Target, a cyclophilin TM1367-like domain-containing protein from Nitrososphaerota (possibly just one domain): MRKAVSLEFSELHEKVIIELDDSQSPKTVRAIINNLPIKVTVNRWGDELYTDETPVKAGEENAKSVVSLLDVAYWPEGSALCFFYGLTPISKQGKILPYSPVNIIGRIMSKPTANIQEFLKSVEKTHVSNKVPVTLSQL

Starting nanobody, numbered sequentially rather than by an antibody scheme: QVQLQESGGGLVQAGGSLRLSCAASGNEKFLNIMGWYRQAPGKEREFVAAINRGGETHYADSVKGRFTISRDNAKNTVYLQMNSLKPEDTAVYYCASLKVNYWGQGTQVTVSS

Structure prediction before any mutation:
Amino acid sequence: MRKAVSLEFSELHEKVIIELDDSQSPKTVRAIINNLPIKVTVNRWGDELYTDETPVKAGEENAKSVVSLLDVAYWPEGSALCFFYGLTPISKQGKILPYSPVNIIGRIMSKPTANIQEFLKSVEKTHVSNKVPVTLSQL
Amino acid sequence: QVQLQESGGGLVQAGGSLRLSCAASGNEKFLNIMGWYRQAPGKEREFVAAINRGGETHYADSVKGRFTISRDNAKNTVYLQMNSLKPEDTAVYYCASLKVNYWGQGTQVTVSS
């Protein structure tokens, strides 16, 4: 099953389309859908964006230690969503490495209006008080 | 809520060592993964190291072998032992909780040649 959802960056005036795909992590994808809309904040880690803790509770489900460009995943250790726009700080030899194993739940289907590096920089503004809210919701 | 307080920064000669500390307080469920980041003037903040409560660690390539992250779970304190310091390690070092995006105020590390 594939289902389109939106990821809205309200303060950045950006909206990204995500295609959820339950082929690798069906229980995780179901749990995500059952919790929509999800309102959290995002952080930048290299060229990955990841959220604060979500209400989604799931363990590892066919979890991967290497991911592909534009993958969307659920990170069980952090109970968080991850959006891979490129290499993380621990990535090696061109392989995108998440902090710890993640459940693949879909892919990013659209680009933000800003170029990718400007978009990623806009998420990382200050170290203490900057919280970038996002909402994941059904279309 | 989480509060993070860094200490241990200062001026040191190249080749020297410093040990940074980060005392954490607040809701301990948000302190599972703790890390250190740094930012030099005019540069983007970069990842240095992270550690979870189980002791699993990650390091940026630029510091691997020279820096060691550790933690004392009883004191909710995270440490960064920095050895063989180079002028390019000069930066403000921030402690962070990765799960909930809390950051400390930073501590200055200056490495003179």
């Amino acid at each position: 099953m594939r289902k389109a959802v939106s990821l809205e960056f309200s303060e950045l005036h950006e909206k990204v389309i995500i295609e959820l795909d339950d082929s690798q992590s069906p229980k995780t994808v179901r749990a995500i859908i059952n919790n929509l809309p999800i309102k959290v904040t995002v952080n930048r880690w290299g060229d990955e964006l990841y959220t604060d803790e979500t209400p989604v509770k799931a363990g590892e489900e066919n979890a991967k230690s290497v991911v592909s460009l534009l993958d969307v995943a659920y990170w069980p250790e952090g109970s968080a969503l991850c959006f891979f726009y490129g290499l993380t700080p621990i990535s090696k030899q061109g392989k995108i490495l998440p902090y710890s194993p993640v459940n693949i739940i879909g892919r990013i289907m659209s680009k933000p209006t800003a170029n990718i590096q400007e978009f990623l920089k806009s998420v990382e503004k200050t170290h203490v008080s900057n919280k970038v809210p996002v909402t994941l919701s059904q279309l | 809520q989480v509060q993070l307080q860094e200490s241990g920064g200062g001026l040191v000669q190249a080749g020297g060592s410093l040990r940074l500390s980060c005392a954490a307080s607040g809701n301990e469920k948000f302190l599972n993964i703790m890390g250190w980041y740094r930012q030099a003037p005019g540069k983007e903040r970069e990842f240095v190291a992270a550690i979870n409560r189980g002791g699993e660690t990650h390091y940026a390539d630029s510091v691997k072998g020279r820096f060691t992250i550790s933690r004392d779970n009883a004191k909710n304190t995270v440490y960064l032992q920095m050895n063989s310091l180079k002028p390019e390690d000069t930066a403000v070092y921030y402690c962070a909780s990765l799960k909930v995006n809390y950051w400390g105020q930073g501590t200055q590390v200056t490495v003179s040649s």

The target site spans strand residues T41 to W45, E48, Y50, T51, W75 and C82, helix residues E77 and H127, and loop residues D52, E53, P89, I90, K92 and Y99. All structures and outcomes here come from computer prediction, and none from experiment.

Every mutation is in the binder. Each variant is built on and compared with the reference, the best design so far, and its mutations carry forward only if it becomes the new reference.

## Variant 1: CDR2

Q: A50 rests against target Y99, while H58 touches target I90 and Y99 and hydrogen-bonds to Y99's backbone. What does A50->L + H58->N do?

A: It is predicted to diminish binding sharply, and no reliable pose emerges. Leucine may crowd the site, or asparagine may fail to replace the histidine ring.

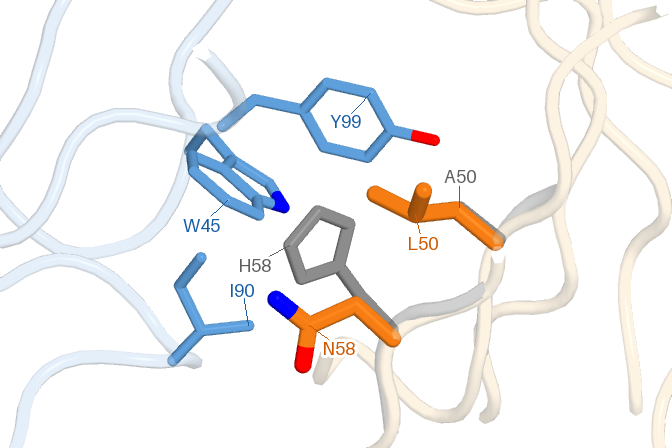
A50->L + H58->N laid onto the reference pose near target W45, I90 and Y99, with old side chains gray, new ones orange and target residues blue. Here and below, any dashes link polar atoms that lie close in one sampled model; the text counts only contacts that most of the models share.

## Variant 2: CDR2 and CDR3

Q: I51 grazes target Y99, and L98's backbone hydrogen-bonds to target Y50. How does I51->P + L98->G fare?

A: It is predicted to boost binding and becomes the reference. Both contacts persist, but the pose shifts: binder K99 reaches target W45 and binder K29 reaches target G78 and S79, while CDR2 loses contacts with target E77 and Y99. Glycine's flexibility may let CDR3 settle differently.

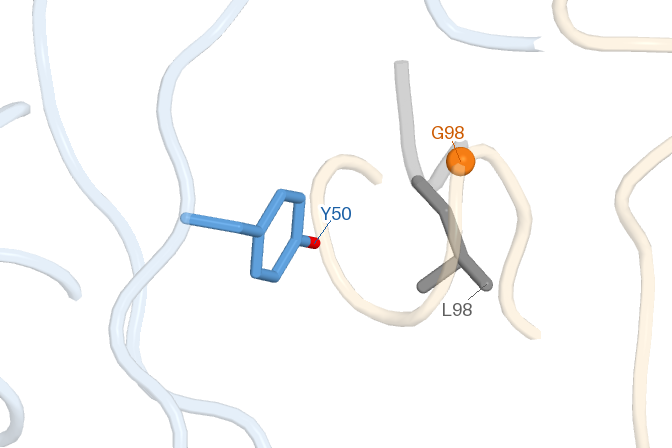
L98->G beside target Y50.

## Variant 3: CDR3

Q: V100 lies against target W45 and Y50, and N101 hydrogen-bonds to target N43 and Y50. What follows from V100->T + N101->W?

A: The pair is predicted to boost binding greatly, making this the reference. T100 hydrogen-bonds with target N43, R44 and Y50, while W101 spreads over target T41 to N43, Y50 to D52, and K131. Binder F30 also gains packing. A polar residue beside a broad ring seems to suit these strands, though their contributions cannot be separated.

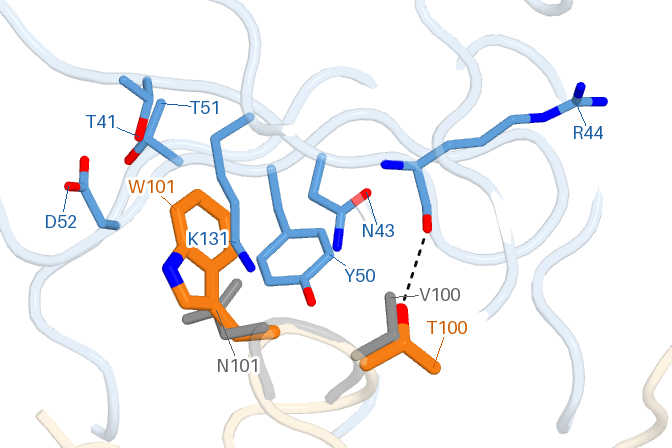
V100->T + N101->W among target T41, N43, R44, Y50 and D52.

## Variant 4: CDR1

Q: K29 touches target E53 and G78 and hydrogen-bonds to S79; I33 sits against target W75, E77 and Y99. What about K29->R + I33->L?

A: Predicted binding is much diminished. R29 forms a salt bridge with target E53 and L33 keeps the same partners, but binder F30 loses target Y50, D52 and W75. These conservative swaps may displace the loop.

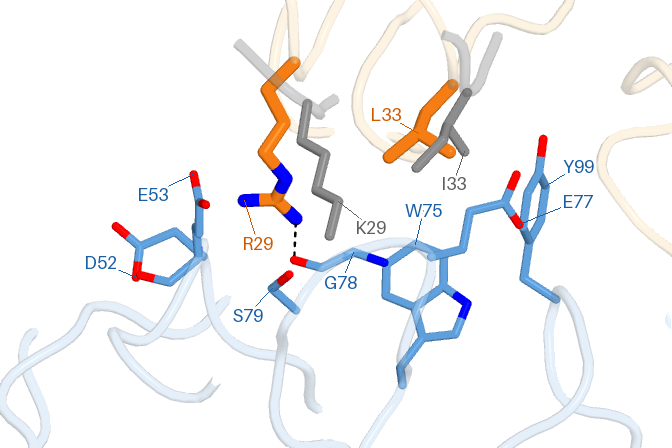
K29->R + I33->L near target E53, W75, E77 and Y99.

## Variant 5: CDR1 and CDR3

Q: K29 contacts target E53, G78 and S79, and G98's backbone bonds to target Y50. What happens with K29->D + G98->I?

A: This is predicted to diminish binding severely, leaving the pose uncertain. Aspartate could repel target E53, and isoleucine could restrict CDR3.

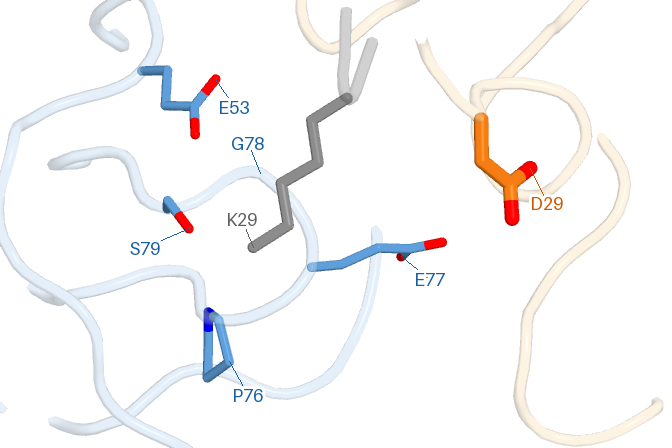
K29->D laid onto the reference pose near target E53, G78 and S79.

## Variant 6: CDR1 and CDR2

Q: F30 nestles against target Y50, D52, W75 and G78, while Y59 brushes target K92. How does F30->I + Y59->W compare?

A: It is predicted to diminish binding. W59 gains a backbone hydrogen bond to target K92, but I30 holds no lasting contact, perhaps because it lacks the ring's reach.

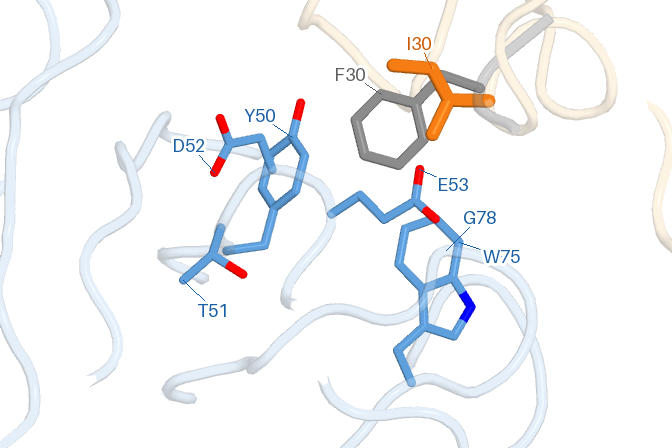
F30->I near target Y50, D52, W75 and G78.

## Variant 7: CDR1

Q: F30 and I33 both touch target W75, with F30 also on target Y50, D52 and G78, and I33 on target E77 and Y99. What does F30->Y + I33->F bring?

A: Predicted binding is essentially unchanged, so the reference stays. Y30 hydrogen-bonds to target D52 and F33 adds target G78, while binder K29 loses target G78 and S79. Gains and losses plausibly cancel.

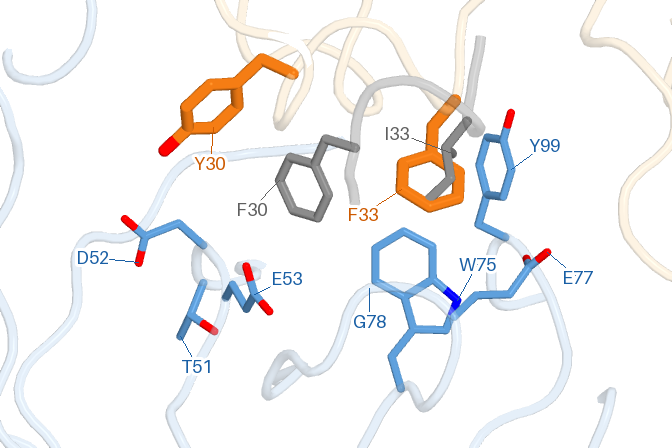
F30->Y + I33->F near target D52, W75, G78 and Y99.

## Variant 8: CDR2 and CDR3

Q: A50 skims target Y99; K99 lies among target W45, Y50, W75 and Y99 and forms a salt bridge with E48. What comes of A50->T + K99->P?

A: The variant is predicted to diminish binding greatly. T50 makes only glancing contact. P99 keeps the aromatic neighbours but loses the salt bridge, and binder F30 loses packing. The missing charge or a stiffer loop may be responsible.

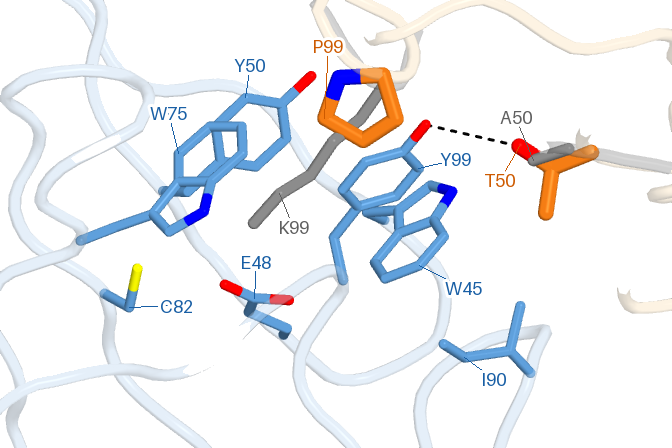
A50->T + K99->P near target W45, E48, Y50, W75 and Y99.

## Variant 9: CDR1 and CDR3

Q: K29 meets target E53, G78 and S79; T100 touches target W45 and hydrogen-bonds with N43, R44 and Y50. How does K29->R + T100->P fare?

A: Binding is predicted to diminish steeply. R29 gains polar contacts but approaches the positive target K57, and binder F30 again loses packing. P100 retains only the bond to target Y50, plausibly because proline lacks both a backbone NH and a hydroxyl.

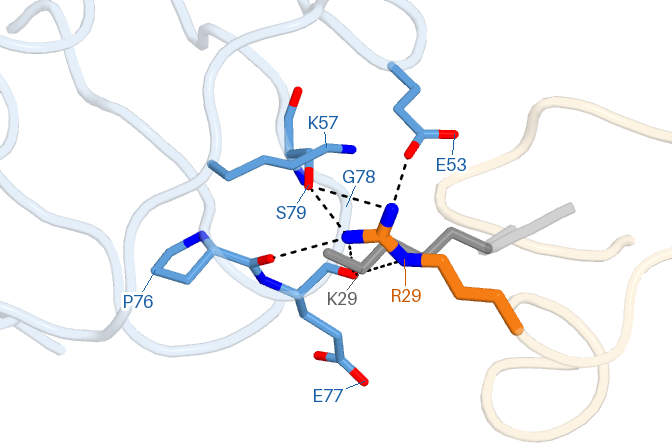
K29->R near target E53, K57, G78 and S79.

## Variant 10: CDR2

Q: A50 and Y59 only brush target Y99 and K92, respectively. What does A50->V + Y59->V do?

A: Little change in binding is predicted, and the reference stands. V50 settles against target Y99, while V59 stays marginal. Both positions seem to tolerate valine.

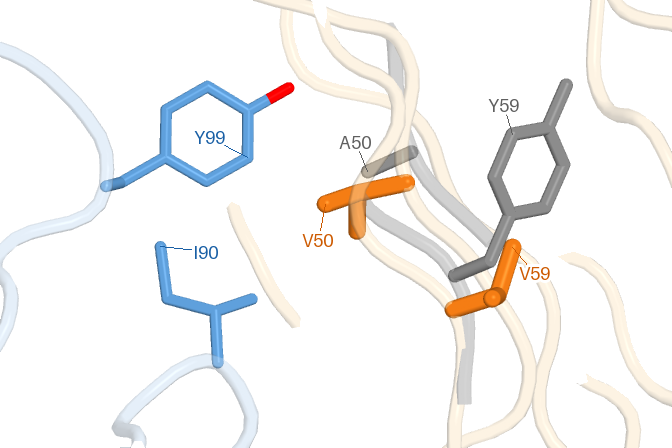
A50->V + Y59->V with target I90 and Y99.

## Variant 11: CDR3

Q: K99 reaches target E48 amid aromatic rings, and T100 bonds with target N43, R44 and Y50. What about K99->T + T100->A?

A: This pair is predicted to diminish binding drastically, with no dependable pose. Removing both the long charged chain and its neighbour's hydroxyl probably loosens CDR3.

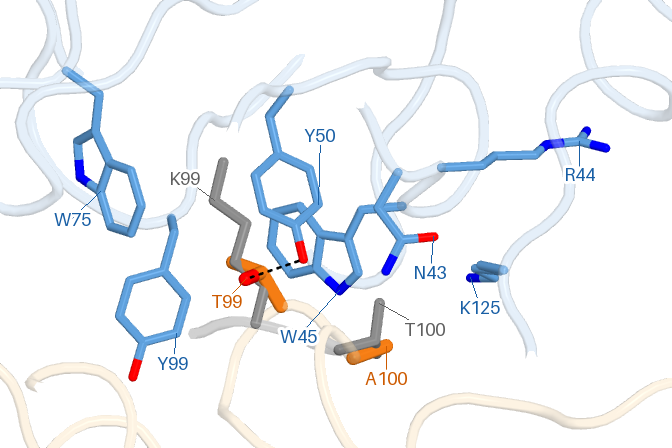
K99->T + T100->A near target N43, R44, W45 and Y50.

## Variant 12: CDR1

Q: F30 covers target Y50, D52, W75 and G78, and I33 contacts target W75, E77 and Y99. What follows from F30->I + I33->L?

A: Predicted binding is greatly diminished. I30 again loses steady contact, L33 keeps its partners, and binder W101 loses a backbone bond to target K131. The drop exceeds variant 6's, hinting that leucine fits poorly at 33, though its contacts do not show why.

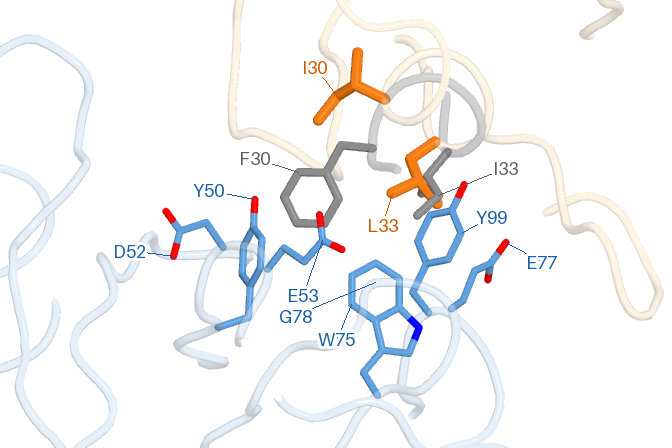
F30->I + I33->L near target Y50, D52, W75 and Y99.

## Variant 13: CDR1 and CDR3

Q: I33 and K99 both touch target W75 and Y99, and K99 pairs with target E48. How does I33->V + K99->M compare?

A: It is predicted to diminish binding. Both residues keep their packing partners, but neutral methionine cannot form the salt bridge. Charge therefore seems to matter at 99, although the smaller valine may contribute.

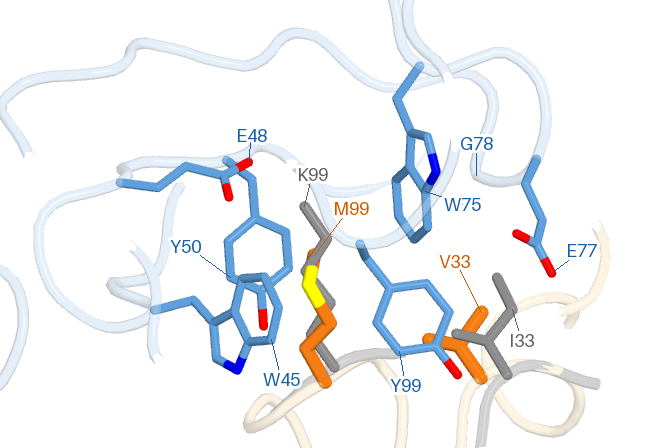
I33->V + K99->M near target E48, W75 and Y99.

## Variant 14: CDR2 and CDR3

Q: R53 grazes target E77 and S100, while T100 lies along target N43, R44, W45 and Y50. What happens with R53->Y + T100->W?

A: The change is predicted to diminish binding heavily, and no trustworthy pose results. Tryptophan may be too bulky for threonine's niche, though losing arginine near target E77 could also matter.

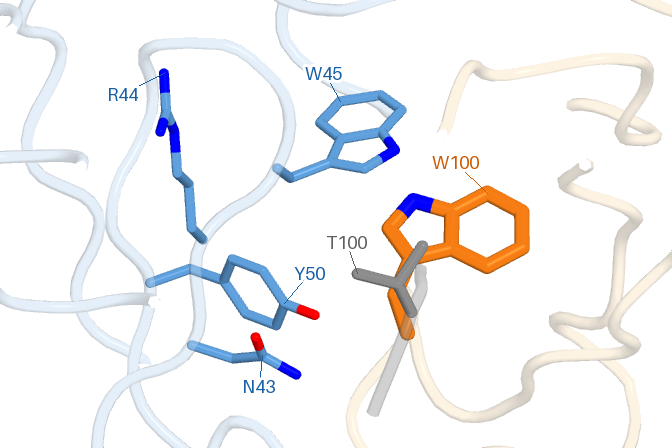
T100->W beside target N43, R44, W45 and Y50.

## Variant 15: CDR2

Q: P51 hardly meets target Y99, and T57 has no consistent target contact. What does P51->I + T57->A bring?

A: It is predicted to boost binding and becomes the reference. Neither position gains contacts, so the effect is probably indirect. Binder N32 and N52 now hydrogen-bond to target E77. Binder K29 trades target G78 and S79 for a salt bridge with E53, and binder F30 leaves target Y50. Since isoleucine is restored here, variant 2's gain more likely came from glycine.

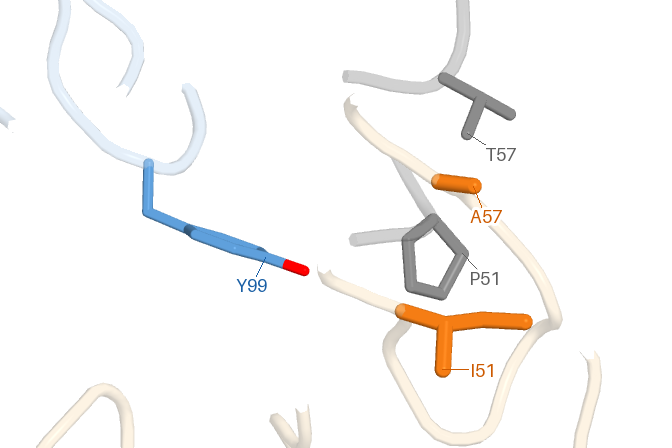
P51->I + T57->A with target Y99.

## Variant 16: CDR1 and CDR3

Q: F30 touches target D52; W101 covers target T41 to N43, Y50 to D52, and H127, with backbone bonds to Y50 and H127. How does F30->Y + W101->F fare?

A: Binding is predicted to diminish substantially. Y30 hydrogen-bonds to target D52, but F101 loses target T41, H127 and both backbone bonds. Because tyrosine at 30 was tolerated in variant 7, the smaller ring at 101 is the likelier cause.

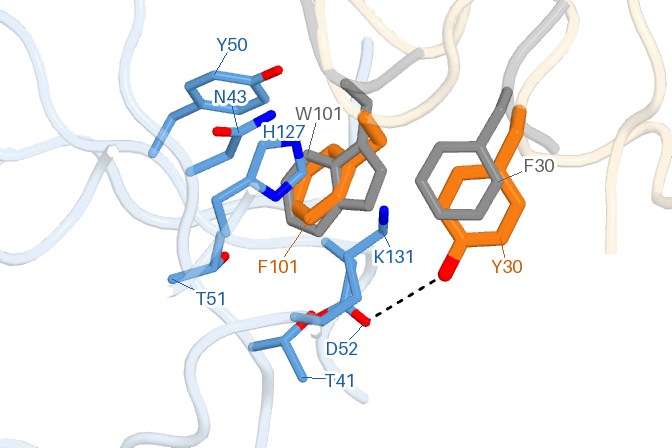
F30->Y + W101->F near target T41, Y50, D52 and H127.

## What this target wants

The best design is variant 15, carrying T57->A + L98->G + V100->T + N101->W. It has a confidently modelled interface and is predicted to bind far better than the start.

Final sequence: QVQLQESGGGLVQAGGSLRLSCAASGNEKFLNIMGWYRQAPGKEREFVAAINRGGEAHYADSVKGRFTISRDNAKNTVYLQMNSLKPEDTAVYYCASGKTWYWGQGTQVTVSS

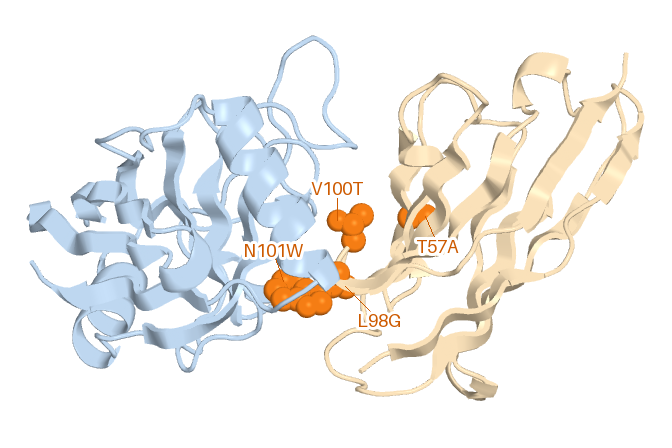
The final complex, with the target pale blue, the binder pale orange and side chains that differ from the start as orange spheres.

The predictions favor an interface centred on CDR3: flexible glycine at 98, lysine at 99 reaching among the target's aromatic rings to E48, small polar threonine at 100 along target N43 and R44, and broad tryptophan at 101 across the strands.

In CDR1, they favor lysine at 29 near target E53, an aromatic ring at 30, and isoleucine at 33 against target W75 and Y99, with phenylalanine apparently tolerated. In CDR2, they favor alanine or valine at 50 and histidine at 58 beside target Y99, with binder N32 and N52 bonding to target E77.

They weigh against removing the charge at 99, proline or bulk at 100, a smaller ring at 101, arginine or aspartate at 29, isoleucine at 30 and leucine at 33. Because all mutations came in pairs, these single-position preferences remain inferences.